Designing a small helical binder against a DUF192 domain

The target is a DUF192 domain-containing protein from a Chloroflexota bacterium, and the site on it poses a two-part chemical problem. Most of the surface is greasy: phenylalanines, leucine and methionines that want to be buried against something equally nonpolar. At one edge sits an arginine, whose positive charge wants an acidic partner, and nearby backbone groups can take hydrogen bonds. A binder has to cover the grease without neglecting that polar edge. Everything below, poses and outcomes alike, is computed from modelled structures; nothing here has been measured.

Target: MHTGKLQRQGAPEPLLTQVSWCDRFFCKLAGLMFRVRLDDGEGLMFVYPTATRANATIHMMFMFMSIATIWMDDDFKVVDKAHAKPWRLAYAPSQPARYVLETHPSLLDQIEIGDQLEFIPS
Starting binder: DPDRARFLTKLAEGIRNKDVELLNRAEALLEEMAEEHGDDIDDEDREFIEKMREAIRILKAQI

Here is the predicted structure of the unmutated complex.
Amino acid sequence: MHTGKLQRQGAPEPLLTQVSWCDRFFCKLAGLMFRVRLDDGEGLMFVYPTATRANATIHMMFMFMSIATIWMDDDFKVVDKAHAKPWRLAYAPSQPARYVLETHPSLLDQIEIGDQLEFIPS
Amino acid sequence: DPDRARFLTKLAEGIRNKDVELLNRAEALLEEMAEEHGDDIDDEDREFIEKMREAIRILKAQI
Repeated sequence: MHTGKLQRQGAPEPLLTQVSWCDRFFCKLAGLMFRVRLDDGEGLMFVYPTATRANATIHMMFMFMSIATIWMDDDFKVVDKAHAKPWRLAYAPSQPARYVLETHPSLLDQIEIGDQLEFIPS
Repeated sequence: DPDRARFLTKLAEGIRNKDVELLNRAEALLEEMAEEHGDDIDDEDREFIEKMREAIRILKAQI
């Protein structure tokens, strides 16, 4: 699975340094299931062919930690965010999203709806 | 994805209702998806599939 950095567009410092690029069926099914912690700077980016609300909905079964969920449009612009709790059925974005980032809850305080982000492959 | 949603729905309902039949259906669907996507499965995906099989098996044994 490809990794890279996530940052605000044009920023000198990354928000996350180890974002896994998840564009395959089973990595989207697995998500962060069975994980008990994330490494520093770690995130998982779900990548869909098009922006939808249905595909971008996440499930928290077999999740043993809370996560930040960040939904982004085709341009990596933040359209929604949530603090997703373990064993809740589903979290859906308020608008269509093509990219869904799952990461440390602390990122929720660092990102606002409307922020323009970019992914830099390693 | 319809298969992902179908699997998660059966799994969630099987867990909530302690329903062995739904857990069996979820397990069968997991195997079908593993076969369907076999060319696109890496080592991490295999590890997840094995963990999920084991989790379902344990859940069934506890019913």

The starting binder is a 63-residue helical minibinder. From its first helix, F7, L8, L11, A12 and I15 cover target residues L29, H59, M61 and F62. From its third, F48, I49, K51, M52 and A55 cover F26, L29, A30, M33, F34 and F62. Between them, M33 and H37 of the second helix lie on target F25, while binder D42 and D45 form salt bridges with target R24. This is the first incumbent.

The first round combines three mutations: I to E at position 15, D to G at position 45, and K to E at position 51. I15 packs against target F62, D45 pairs with R24 and touches F26, and K51 lies along F34. The combination is predicted to be strongly damaging, and the incumbent stays. The model no longer finds a trustworthy placement, so there are no new contacts to read. A likely contributor is charge put against the aromatic F62 while an acid is lost beside R24, though the three changes can't be separated.

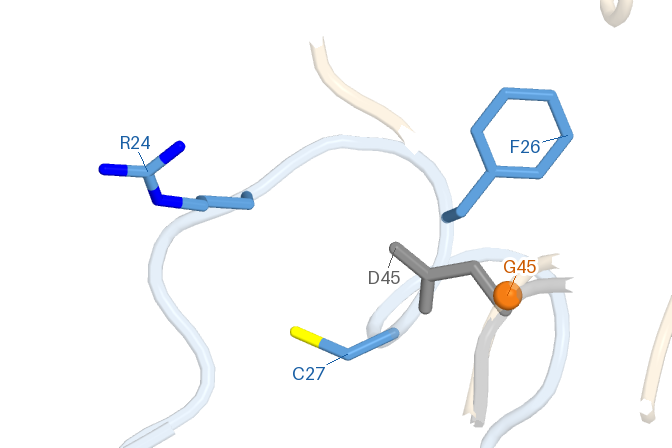
Close-up of D45G, with target residues R24, F26 and C27 in blue, the old side chain in gray and the new one in orange. Each close-up shows one of several predicted models, with close polar atoms joined by dashes; only those that persist from model to model count as bonds in the text.

The next round is a single mutation, L to A at position 59, near the end of the third helix. L59 makes only marginal contact with target F62. The change is computed to be favorable, and the A59 design becomes the incumbent. A59 itself has no lasting contact with the target. Elsewhere, L8 now reaches M33 and F62 and A12 reaches F62, while L11 loses M61, H37 loses F26 and the D40 backbone loses its hydrogen bond to R24. That is a mixed exchange, and it doesn't clearly explain the gain.

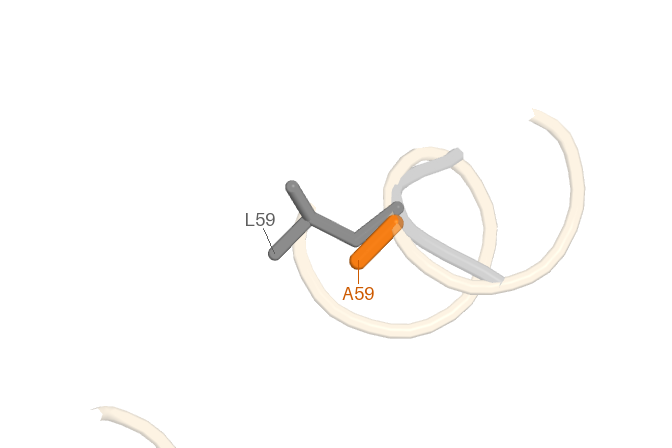
Close-up of L59A, with the old binder laid onto the new pose and no target residue close enough to be drawn.

On this background come A to Q at position 34, D to E at position 45, and I to A at position 49. A34 and I49 both pack on target F26; D45 touches F26 too, bridges to R24 and hydrogen-bonds through its side chain to the backbone of C27. Together the mutations are predicted to be severely damaging, so the incumbent is kept. The binding pose is again too uncertain to give contacts. One plausible reason is weaker nonpolar cover over F26, where a polar glutamine arrives and a large side chain shrinks.

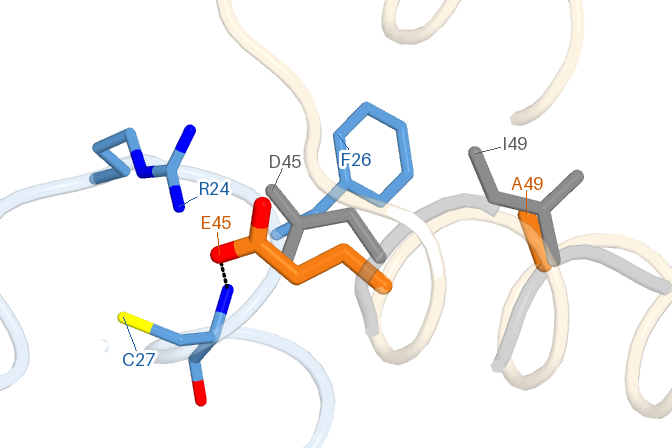
Close-up of D45E and I49A, with target residues R24, F26 and C27.

D to E at position 45 returns in the following round, now with D to A at position 40 and K to Q at position 51. D40 packs on target R24, and K51 on F34. The outcome is computed to be strongly unfavorable, and nothing is carried forward. Yet E45 keeps its salt bridge to R24 and its contact with F26, and its side chain hydrogen-bonds to the backbone of both F26 and C27. A40 retains only a backbone hydrogen bond to R24, and Q51 has no stable contact. Losing the acid at 40 may matter, but the contacts don't account for so large a drop.

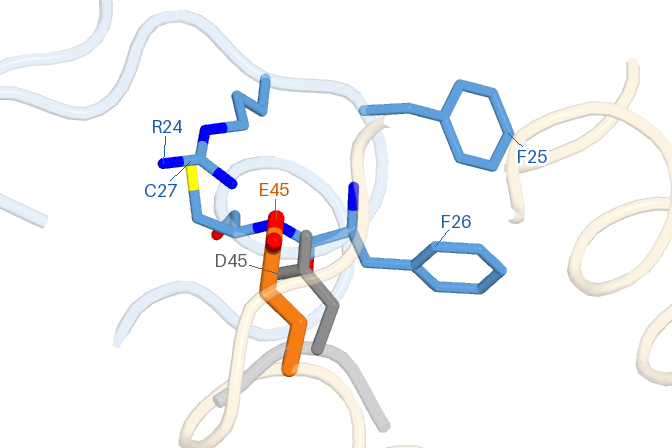
Close-up of D45E, with target residues R24, F25, F26 and C27.

Another triple changes R to M at position 4, H to G at position 37, and F to L at position 48. In the incumbent, R4 lies on target K28 and L29, H37 on F25, and F48 on L29, A30 and M33. This set is predicted to be highly damaging, and the incumbent survives. M4 keeps the old contacts and adds F25, but G37 touches nothing, and L48 shifts to F26, C27 and A30. D1, L8 and A12 also each lose a contact. The likely reason is lost side-chain bulk at 37 and 48, in proportions this round can't settle.

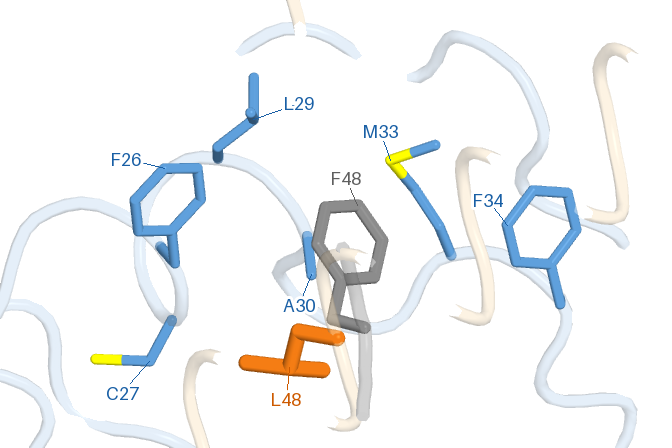
Close-up of F48L, with target residues F26, C27, L29, A30, M33 and F34.

Next come L to K at position 11, H to K at position 37, and I to S at position 49. The original side chains sit on target F62, F25 and F26 respectively, one aromatic ring apiece. The prediction is strongly unfavorable, and the incumbent doesn't change. No reliable pose emerges. All three rings would now face a charged or small polar group instead of their previous partner, which probably costs nonpolar burial.

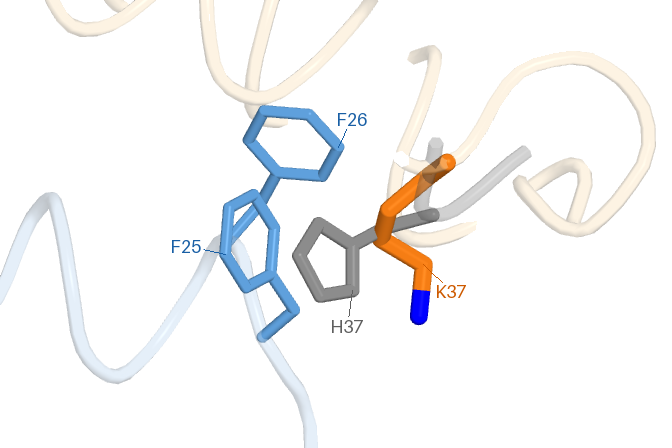
Close-up of H37K, with target residues F25 and F26.

The round after that pairs R to A at position 4 with D to E at position 40 and I to T at position 41. R4 lies on target K28 and L29, D40 on R24, and I41 on F26. The trio is predicted to be advantageous, and all three mutations are carried forward. A4 has only faint contact with F25 and L29, while T41 stays on F26. E40 still packs on R24, and its side chain now hydrogen-bonds to the backbone of F25; H37 regains F26, though D42 loses its packing on R24. Glutamate is longer than aspartate with the same charge, which may explain the added reach, but the credit can't be divided among the three.

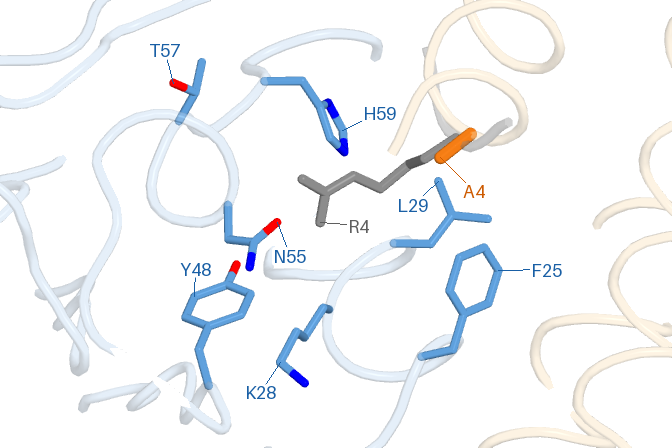
Close-up of R4A, with target residues F25, K28, L29, Y48, N55, T57 and H59.

A single mutation now tests position 40 alone: E to A, removing the side chain that touches target R24 and the backbone of F25. It is computed to be unfavorable, so E40 stays. A40 has no steady contact with the target. T41 also loses F26, and D45 loses its hydrogen bond to the backbone of C27, while M33 gains L29. Because nothing else was changed, the drop belongs to this position, and the likely reason is the loss of an acid beside a positively charged arginine.

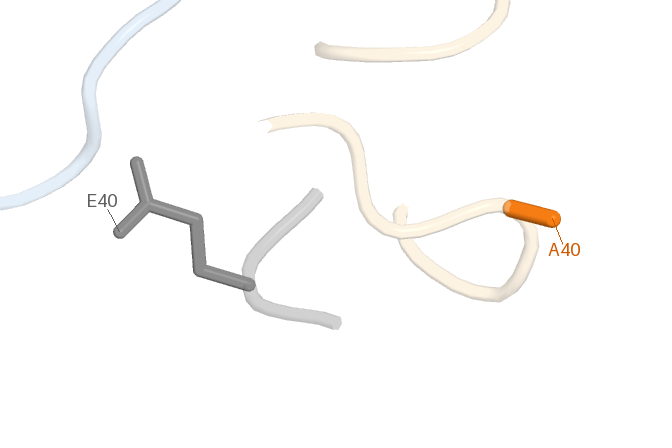
Close-up of E40A, with the old binder laid onto the new pose and no target residue close enough to be drawn.

Three conservative-looking or modest swaps follow: D to E at position 42, I to V at position 49, and K to E at position 51. D42 forms a salt bridge with target R24, I49 packs on F26, and K51 on F34. The set is predicted to be damaging, and the incumbent holds its place. E42 still packs on R24 but without the salt bridge, V49 stays on F26, and E51 lets go of F34. Weaker charge pairing at R24 is a reasonable suspect, though the other two mutations may share the blame.

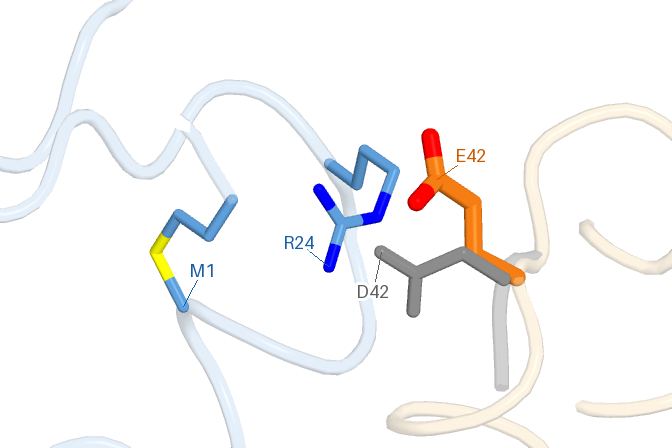
Close-up of D42E, with target residues M1 and R24.

The third helix then takes three mutations at once: E to R at position 44, D to K at position 45, and I to M at position 49. E44 only grazes target M1 and R24, D45 holds its salt bridge to R24, its contact with F26 and its hydrogen bond to the C27 backbone, and I49 packs on F26. The result is computed to be strongly unfavorable, and the incumbent remains. R44 hydrogen-bonds to the backbone of G31, and both K45 and M49 stay on F26, but the salt bridge is gone. The simplest inference is that a lysine near R24 sets like charge against like.

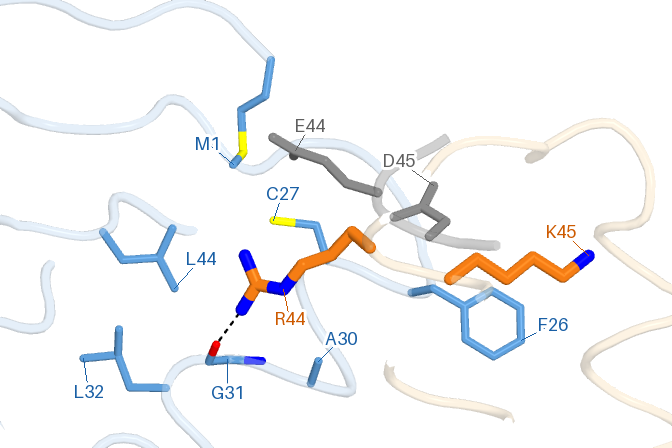
Close-up of E44R and D45K, with target residues M1, F26, C27, A30, G31, L32 and L44.

L to R at position 11 is then combined with E to V at position 44 and M to Y at position 52. L11 packs on target F62, M52 on F34, and E44 sits lightly near M1 and R24. The combination is predicted to be severely damaging, and none of it is kept. The model offers no dependable pose. A charged arginine in place of a leucine on F62 is a likely liability, but the contributions of V44 and Y52 stay unknown.

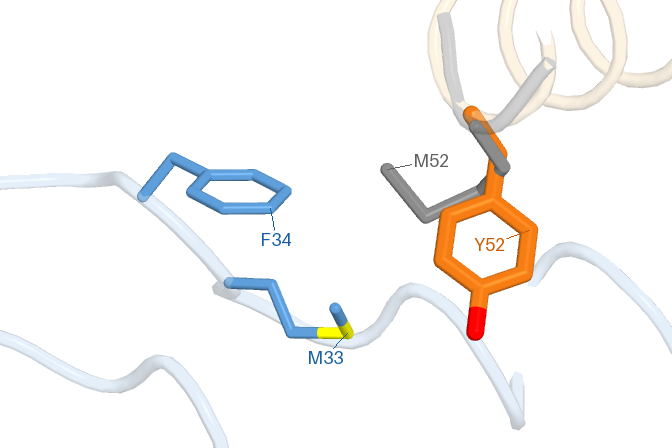
Close-up of M52Y, with the variant laid onto the earlier design's pose and target residues M33 and F34 drawn.

Position 8 gets a round to itself, L to F. L8 is the binder's best-connected residue, touching target L29, M33, H59, M61 and F62. The swap is predicted to be damaging, and L8 is retained. F8 touches the same five residues, but D1 loses F25 and A12 loses F62, while M52 gains M33. The bulkier ring perhaps crowds its surroundings and nudges neighboring contacts out of place.

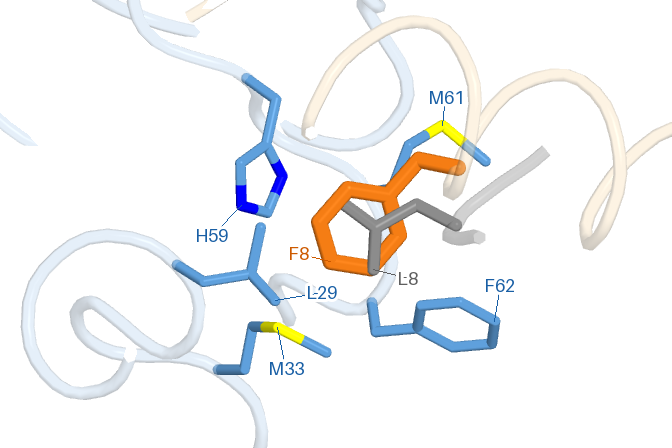
Close-up of L8F, with target residues L29, M33, H59, M61 and F62.

The next trio is A to R at position 12, D to Y at position 42, and D to K at position 45. A12 packs on target F62; the two aspartates both bridge to R24, with D45 also on F26 and the C27 backbone. The outcome is computed to be strongly unfavorable, and the incumbent stands. R12 moves to M61, K45 keeps only F26, and Y42 packs on R24 and C27 while hydrogen-bonding to the backbone of F26 and C27. Those new contacts don't compensate, probably because both negative charges that paired with R24 have gone.

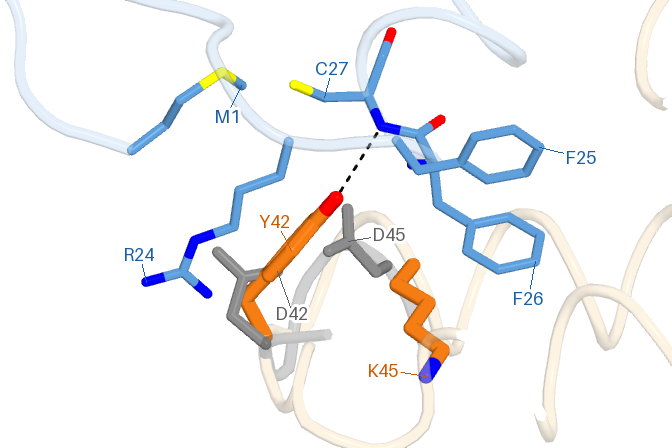
Close-up of D42Y and D45K, with target residues M1, R24, F25, F26 and C27.

One round puts the leucine back at position 59, A to L, in the current background. A59 has no lasting contact with the target. The reversal is predicted to be damaging, so alanine stays. L59 makes no stable contact either, and nothing else at the interface changes noticeably. The preference for alanine thus appears in both backgrounds, but the contacts don't explain it.

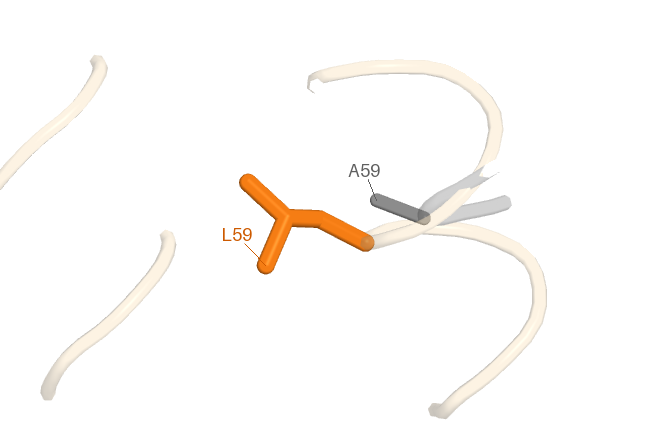
Close-up of A59L, with no target residue close enough to be drawn.

L to F at position 30 now joins E to D at position 40 and K to Q at position 51. L30 only brushes target F26, E40 packs on R24 and bonds to the F25 backbone, and K51 lies on F34. Together they are computed to be unfavorable, and the incumbent is unchanged. F30 packs on F26 and L29, but D40 keeps R24 and loses the F25 backbone, and Q51 has only slight contact with F34. L8, A12 and M33 each drop a contact as well. The shorter acid at 40 may fall short of F25, though it is only one of three changes.

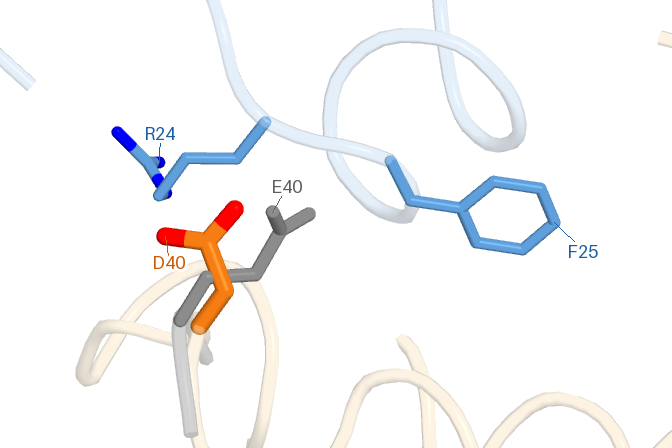
Close-up of E40D, with target residues R24 and F25.

The remaining round changes L to I at position 11, D to E at position 42, and E to G at position 44. L11 packs on target F62, D42 bridges to R24, and E44 lightly touches M1 and R24. The set is predicted to be strongly damaging, and the incumbent is not replaced. I11 stays on F62, and E42 keeps the salt bridge and adds a hydrogen bond to the M1 backbone. G44 touches nothing, while L8, A12 and D45 each lose a contact. Glycine tends to loosen helices, which may contribute, but the visible contacts leave the size of the loss unexplained.

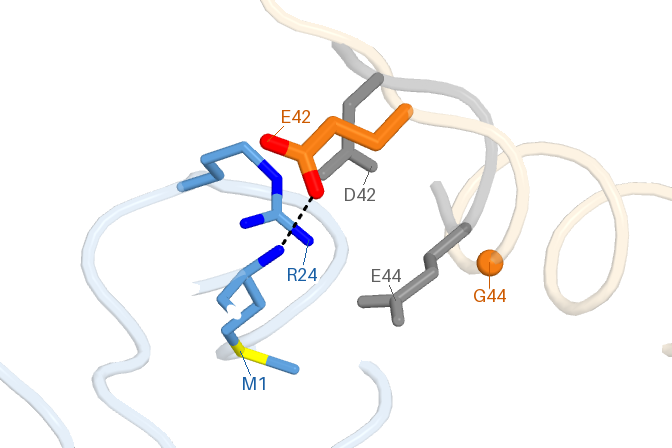
Close-up of D42E and E44G, with target residues M1 and R24.

The overall best is therefore the design that carries A4, E40, T41 and A59, predicted to be better than the starting binder.

Final design: DPDAARFLTKLAEGIRNKDVELLNRAEALLEEMAEEHGDETDDEDREFIEKMREAIRIAKAQI

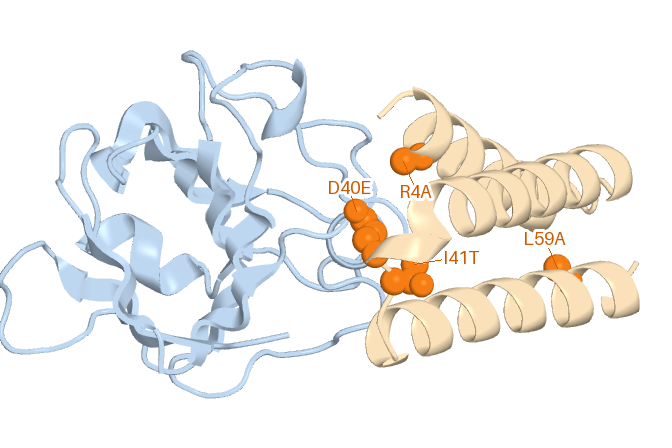
The whole final complex, with the target in pale blue, the binder in pale orange and the side chains that differ from the start as orange spheres.

The predictions favor a binder that meets this target in two ways. Against the greasy surface, it wants nonpolar side chains of fitting size: L8 across target L29, M33, H59, M61 and F62; L11, A12 and I15 on F62; F48 and I49 around F26 and its neighbors; M52 on F34. Only L8 was tested alone there, and phenylalanine did worse despite keeping the same contacts, so more bulk is not automatically better. Charged or polar replacements at 11, 15 and 49 appear only in losing combinations, which makes them suspects rather than proven faults.

Around target R24, the predictions favor acids. E40 has the clearest support, since removing its side chain alone is unfavorable; its advantage over aspartate rests on combined changes. D42 and D45 both bridge to R24, and every set that altered either one lost, even some where glutamate kept the bridge. Keeping aspartate at both is the cautious choice, and lysine at 45 looks especially unpromising.

At the edges, alanine at 59 is favored over leucine in two separate tests, for reasons the contacts don't show. Alanine at 4 and threonine at 41 came in with E40, so their own worth is open. H37 and K51 are best left alone for now, as each replacement tried came within a losing set. Above all, a new contact is not a gain in itself: several losing variants made new ones while disturbing others.